Side-chain replacements in a nanobody against an Actinomycetes protein

The target was a pyridoxamine 5'-phosphate oxidase N-terminal domain-containing protein from Actinomycetes.

Target sequence: MHETPDELRELQTLLDASLSRSTDHLRSIISSDNTVGAAQLVDILTGMRVLALSTVTASGEPRISAVDGHFLHGKWVFGTARAAAKARHLAARPAASVAHIQGEELGVFTHGTVEILNPLDGPRADDWPELVAHFKTIYGDDAFDWDAEVVYYRLHPHWMTVFAPNSAQSR

Starting nanobody, numbered sequentially: QVQLQESGGGLVQPGGSLRLSCAASGTDALRYFAGWYRQAPGKERELVASILGGATIDYAESVEGRFTISRDNVKNTLYLQMNSLKPEDTAMYYCRDPPTDSWGQGTQVTVSS

A model of the two together, with the target as the first chain:
Amino acid sequence: MHETPDELRELQTLLDASLSRSTDHLRSIISSDNTVGAAQLVDILTGMRVLALSTVTASGEPRISAVDGHFLHGKWVFGTARAAAKARHLAARPAASVAHIQGEELGVFTHGTVEILNPLDGPRADDWPELVAHFKTIYGDDAFDWDAEVVYYRLHPHWMTVFAPNSAQSR
Amino acid sequence: QVQLQESGGGLVQPGGSLRLSCAASGTDALRYFAGWYRQAPGKERELVASILGGATIDYAESVEGRFTISRDNVKNTLYLQMNSLKPEDTAMYYCRDPPTDSWGQGTQVTVSS
């Protein structure tokens, strides 16, 4: 999958808007020398990236768990077992955050709302066949029956920031 | 057909540890989605832990922080490290490969005070 020019512009607009809505303190932390633009970000996030996913229990308690993140068309896609606690949390409260962190070199933080891509009792997302074909190239062809056992989400971001200190723009 | 064989169960005192193993026949078993389930006497079989893909791991709330699921794709083996065992962990433990709907025969874990 390759991002279109429009998808890159949309992602860049999100990054810019997120920073402009931030406090002066956060803007002093994120500068042109320690962040990246949308085109570079998509390259950095190519392939599976482990995400820390934040969900909320019925009592309002936060939970963090790891998921396989796929940054596709400017948005995170991830899945879990339908029986998992995080699936129950997201079904009741779809607001979620994800982070991808590589030591001190990279932090990518996204807040948004999840969309269920393969609901059991409704139509799948329009791009579900494309996503399944993509996941088979990564995980193998035996994903045929896992649609009944796994749920996939797309995170629709309303906020996204990137910390990339010493990013070495020559890369 | 995929065949799954659990081992590592046994009798242990409260607070003890066990490591369960599940060996799979076939190169594709347990590679993408795999899990451990348990069934205590008089109860329904329940999910204990699962792995989806490379990093998507889930635990039942009753075992989180005490149990660790892991997988060795070279050996086609799924593991469950069980620490700080409690009497309520007493059950038959089953390995499952959901994509092929395959189950092992089970290994008994008994935590006796």

Every structure and every shift in binding was predicted by computation, and none was checked by measurement.

The first variant carried P98I and P99Q in the binder's CDR3. Pro98 had rested against target Glu149, while Pro99 only grazed target Asp142 and Asp145. This variant was predicted to be a stronger binder than the starting nanobody and became the parent sequence. Ile98 touched target Phe144 and Glu149, and Gln99 lay against target Asp142 and Phe144 while hydrogen bonding to the Tyr139 backbone. The longer side chains probably reached this target loop better, though neither could be credited alone.

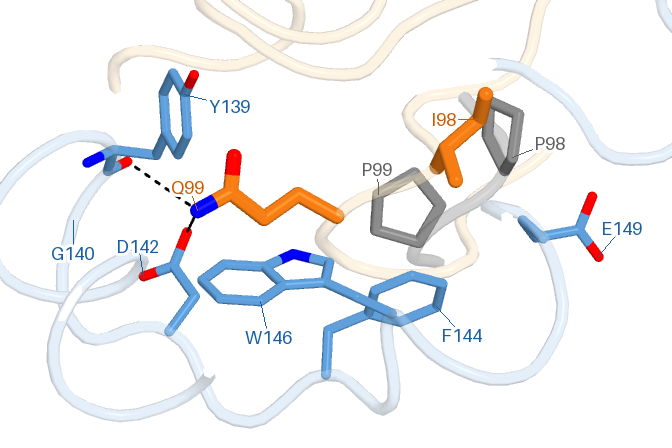
P98I and P99Q (old side chains gray, new orange) with target Tyr139, Asp142, Phe144 and Glu149 (blue). Dashes in these pictures mark polar contacts in a single prediction; the text goes by what most predictions agree on, which may be fewer bonds.

Next came F33Y in CDR1, where Phe33 touched target Tyr139 and Val150. With this replacement, affinity was expected to fall sharply. Tyr33 kept only Val150, and binder Leu52 and Asp58 lost their hold on target Ala81. A hydroxyl may have been hard to accommodate in this nonpolar spot.

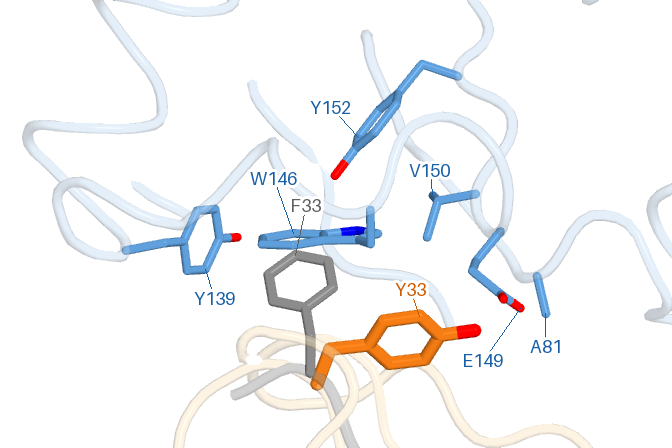
F33Y with target Ala81, Tyr139 and Val150.

F33P replaced the same ring, against target Tyr139 and Val150, with proline. According to the structural model, it greatly decreased binding. Pro33 touched target Trp146 instead, and binder Tyr32 and Ile98 parted from target Tyr139 and Phe144, respectively. Proline probably filled too little space and altered the loop.

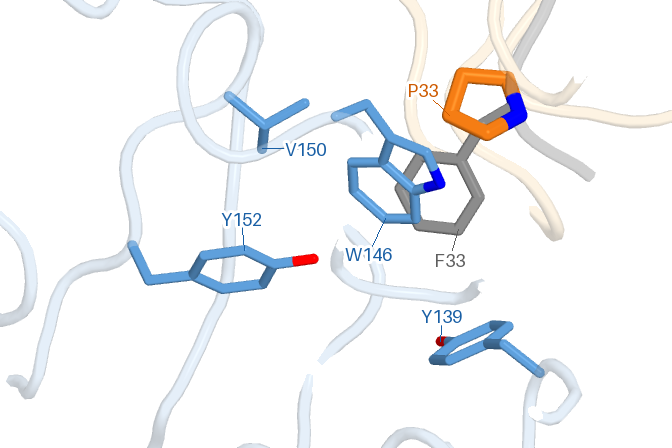
F33P with target Tyr139, Trp146 and Val150.

Another variant paired D58K in CDR2 with D101T in CDR3. Asp58 hydrogen bonded to target Thr80 and the Ala81 backbone, touched Ala84 and formed a salt bridge with Lys86; binder Asp101 had no lasting contact. Following these replacements, the nanobody was predicted to bind far more weakly. No reliable pose emerged. Repulsion between binder Lys58 and target Lys86 was a plausible cause, although D101T may have contributed.

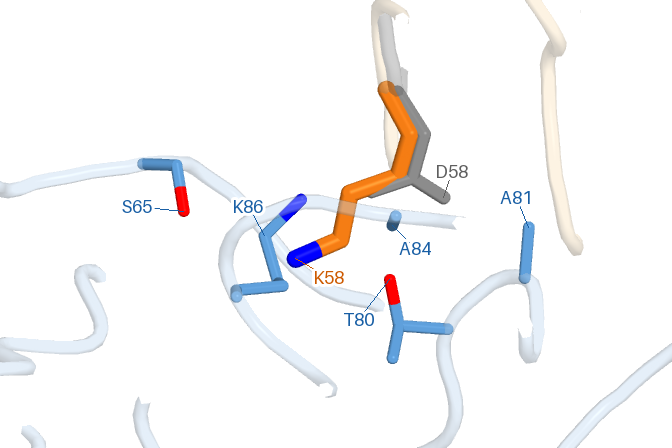
D58K, overlaid on the parent's pose, with target Thr80 and Lys86.

L52I and G54A both lay in CDR2. Leu52 touched target Thr80, Ala81 and Val150, and the Gly54 backbone hydrogen bonded to target Asp68. In the model, this variant seemed to bind about as strongly as the parent sequence, which was retained. Ile52 kept target Ala81 and Val150, and Ala54 kept the backbone bond, so these modest changes apparently preserved what mattered.

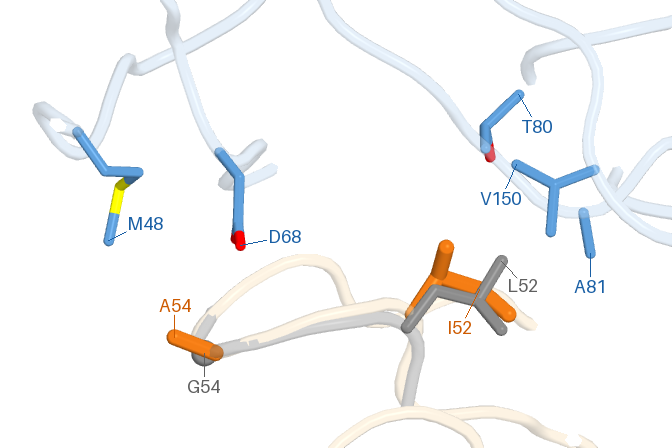
L52I and G54A with target Asp68, Ala81 and Val150.

D58E and I98D changed the aspartate that held target Thr80, Ala81 and Lys86, and the isoleucine against target Phe144 and Glu149. This variant was computed to be a much weaker binder than the parent sequence. It could not be placed with confidence. Target Glu149 may have repelled Asp98, or binder Glu58 may have been too long for its site.

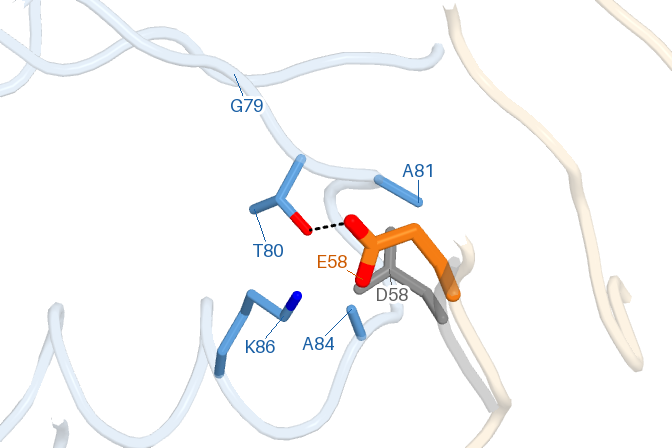
D58E with target Thr80, Ala81 and Lys86.

L52D came with I98F. Leu52 had met target Thr80, Ala81 and Val150, and Ile98 had met target Phe144 and Glu149. With both replacements, affinity was expected to drop steeply. The model settled on no dependable arrangement. Burying a charge at binder position 52 was probably costly, but the bulkier Phe98 could also have been responsible.

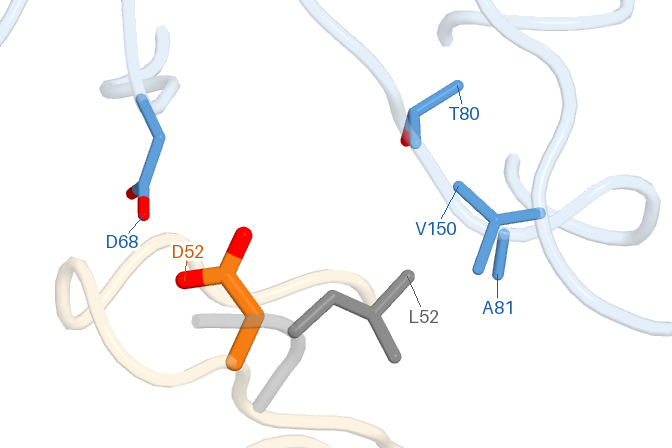
L52D, overlaid on the parent's pose, with target Thr80, Ala81 and Val150.

T56K replaced a CDR2 threonine that touched target Val67 and hydrogen bonded to target Asp68 through both backbone and side chain. According to the model, it greatly decreased binding. No trustworthy pose remained. Lysine was presumably too long to reproduce threonine's close bonds, even beside an acidic residue.

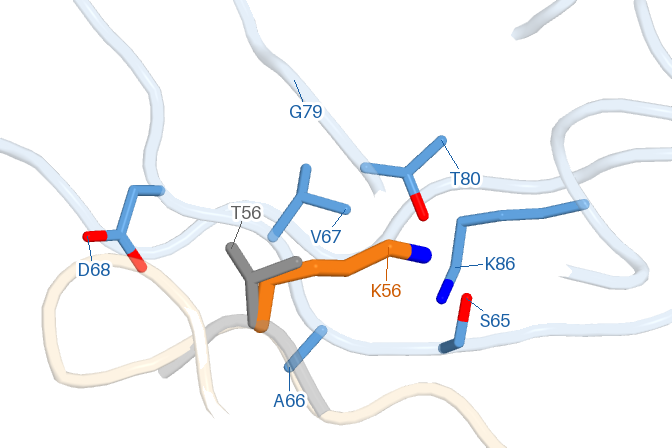
T56K, overlaid on the parent's pose, with target Val67 and Asp68.

L52R and A55M enlarged two CDR2 residues: Leu52, against target Thr80, Ala81 and Val150, and Ala55, against target Val50. Following these replacements, predicted binding was far weaker. The complex was too uncertain to assign contacts. Crowding at either position, or a buried arginine charge, could have explained the loss.

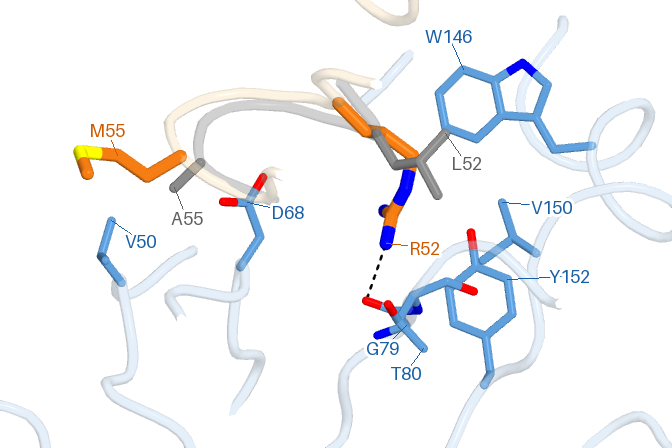
L52R and A55M with target Val50, Thr80 and Val150.

Y32K exchanged a CDR1 tyrosine that leaned on target Tyr139. This variant appeared in the model to bind about as strongly as the parent sequence, which stayed in place. Lys32 only brushed target Tyr139, while binder Tyr59 gained a backbone hydrogen bond with target Ala85. The aromatic contact was perhaps dispensable, or its loss was offset.

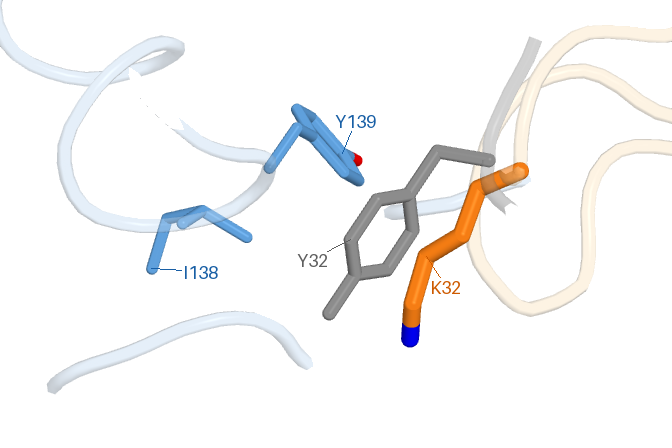
Y32K with target Ile138 and Tyr139.

T56V put a methyl in place of the hydroxyl with which Thr56 bonded to target Asp68. The variant was predicted to be a far weaker binder than the parent sequence. Val56 touched target Val67, Asp68 and Thr80 but made no hydrogen bonds, even through its backbone. Since valine closely matches threonine in shape, the hydroxyl was probably what counted.

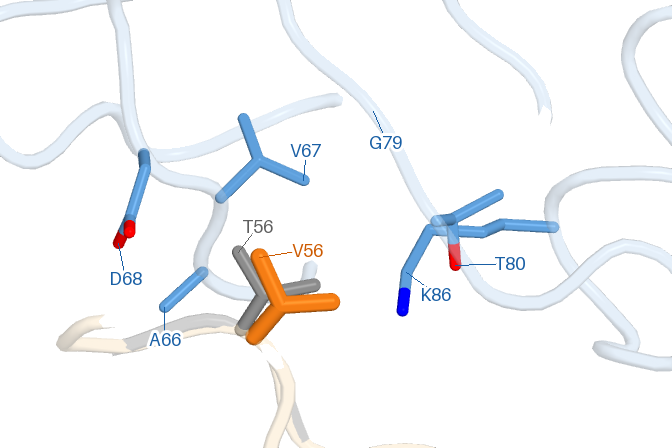
T56V with target Val67, Asp68 and Thr80.

R96A shortened the CDR3 arginine that formed a salt bridge with target Glu149. With alanine there, affinity was expected to fall. Ala96 made no persistent contact, binder Phe33 lost target Tyr139, and binder Leu52 and Asp58 no longer packed against target Ala81. The charge pair likely helped seat the surrounding interface.

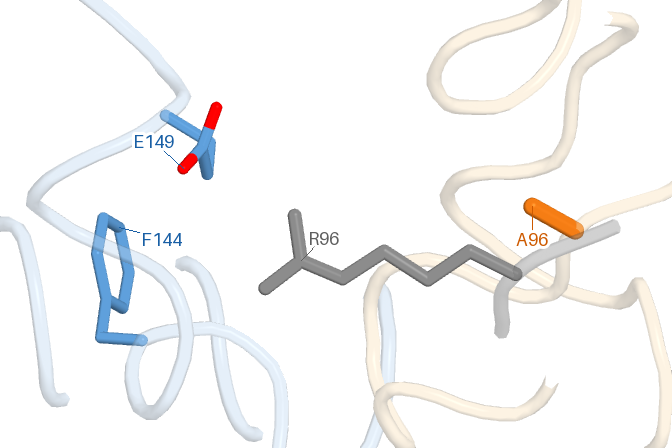
R96A with target Phe144 and Glu149.

F33Y then appeared alongside Q99R. Phe33 had touched target Tyr139 and Val150, while Gln99 had engaged target Asp142, Phe144 and the Tyr139 backbone. According to the model, the pair decreased binding. Both positions lost target Tyr139, but Arg99 formed a salt bridge with target Asp142. The decline was milder than with F33Y alone, suggesting that arginine partly compensated.

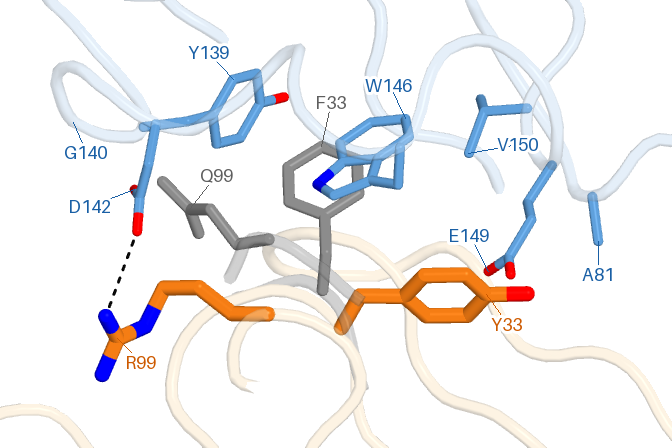
F33Y and Q99R with target Tyr139, Asp142 and Val150.

G54Y added a ring to CDR2, where Gly54 had offered only a backbone hydrogen bond to target Asp68. Following this replacement, the nanobody was predicted to bind more strongly, and the variant became the parent sequence. Tyr54 kept that bond and reached target Met48 and Tyr139. Its ring probably covered nonpolar surface beyond the reach of glycine or alanine.

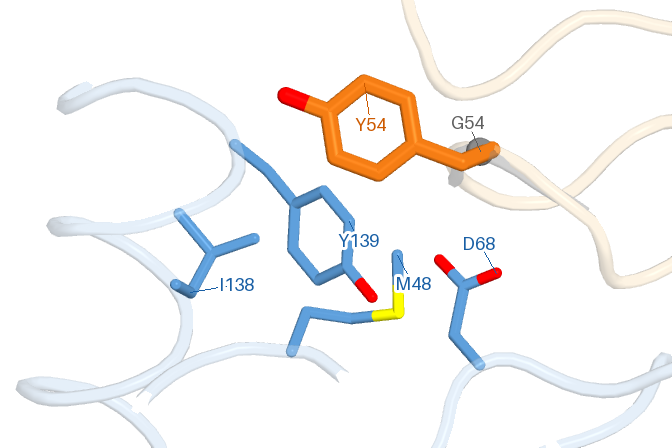
G54Y with target Met48, Asp68 and Tyr139.

A55Y and Q99V were made on this new parent. Ala55 touched target Val50 and bonded through its backbone to Asp68; Gln99 touched target Phe144 and bonded to the Tyr139 backbone. The modelled variant seemed to bind much less strongly than the parent sequence. Tyr55 added target Met48, while Val99 touched target Asp142 and Phe144 but lacked the hydrogen bond. That missing bond, or strain from the large ring, may have outweighed the extra packing.

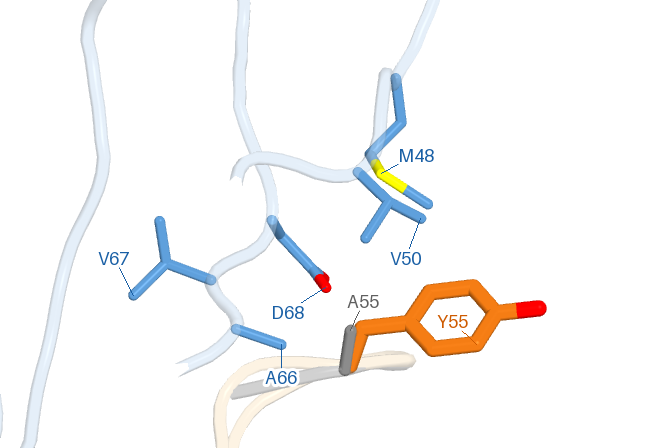
A55Y with target Met48, Val50 and Asp68.

The best design therefore carried G54Y, P98I and P99Q. It was predicted to bind far more strongly than the starting nanobody, with moderate confidence in the modelled interface.

Final sequence: QVQLQESGGGLVQPGGSLRLSCAASGTDALRYFAGWYRQAPGKERELVASILGYATIDYAESVEGRFTISRDNVKNTLYLQMNSLKPEDTAMYYCRDIQTDSWGQGTQVTVSS

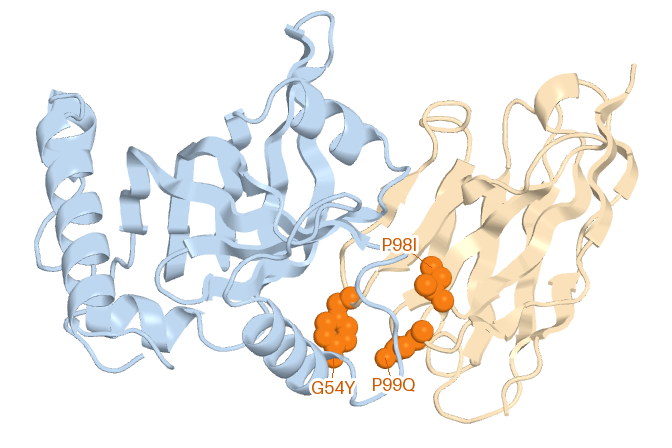
The final complex, with the target pale blue, the binder pale orange, and the G54Y, P98I and P99Q side chains as orange spheres.

Overall, the predictions favored precise polar partners on the binder: Thr56 for target Asp68, Asp58 for target Thr80 and Lys86, and Arg96 for target Glu149. Around these, they favored nonpolar or aromatic packing, with Phe33 and Leu52 against target Val150, Tyr54 against target Met48 and Tyr139, and Ile98 against target Phe144, accompanied by Gln99 bonding to the target's Tyr139 backbone. They disfavored tyrosine or proline at binder position 33, losing the hydroxyl at 56 and removing the arginine at 96. Less certainly, because these replacements came in pairs, they argued against charge at 52, bulk at 55, longer side chains at 58, an acid at 98 and valine at 99.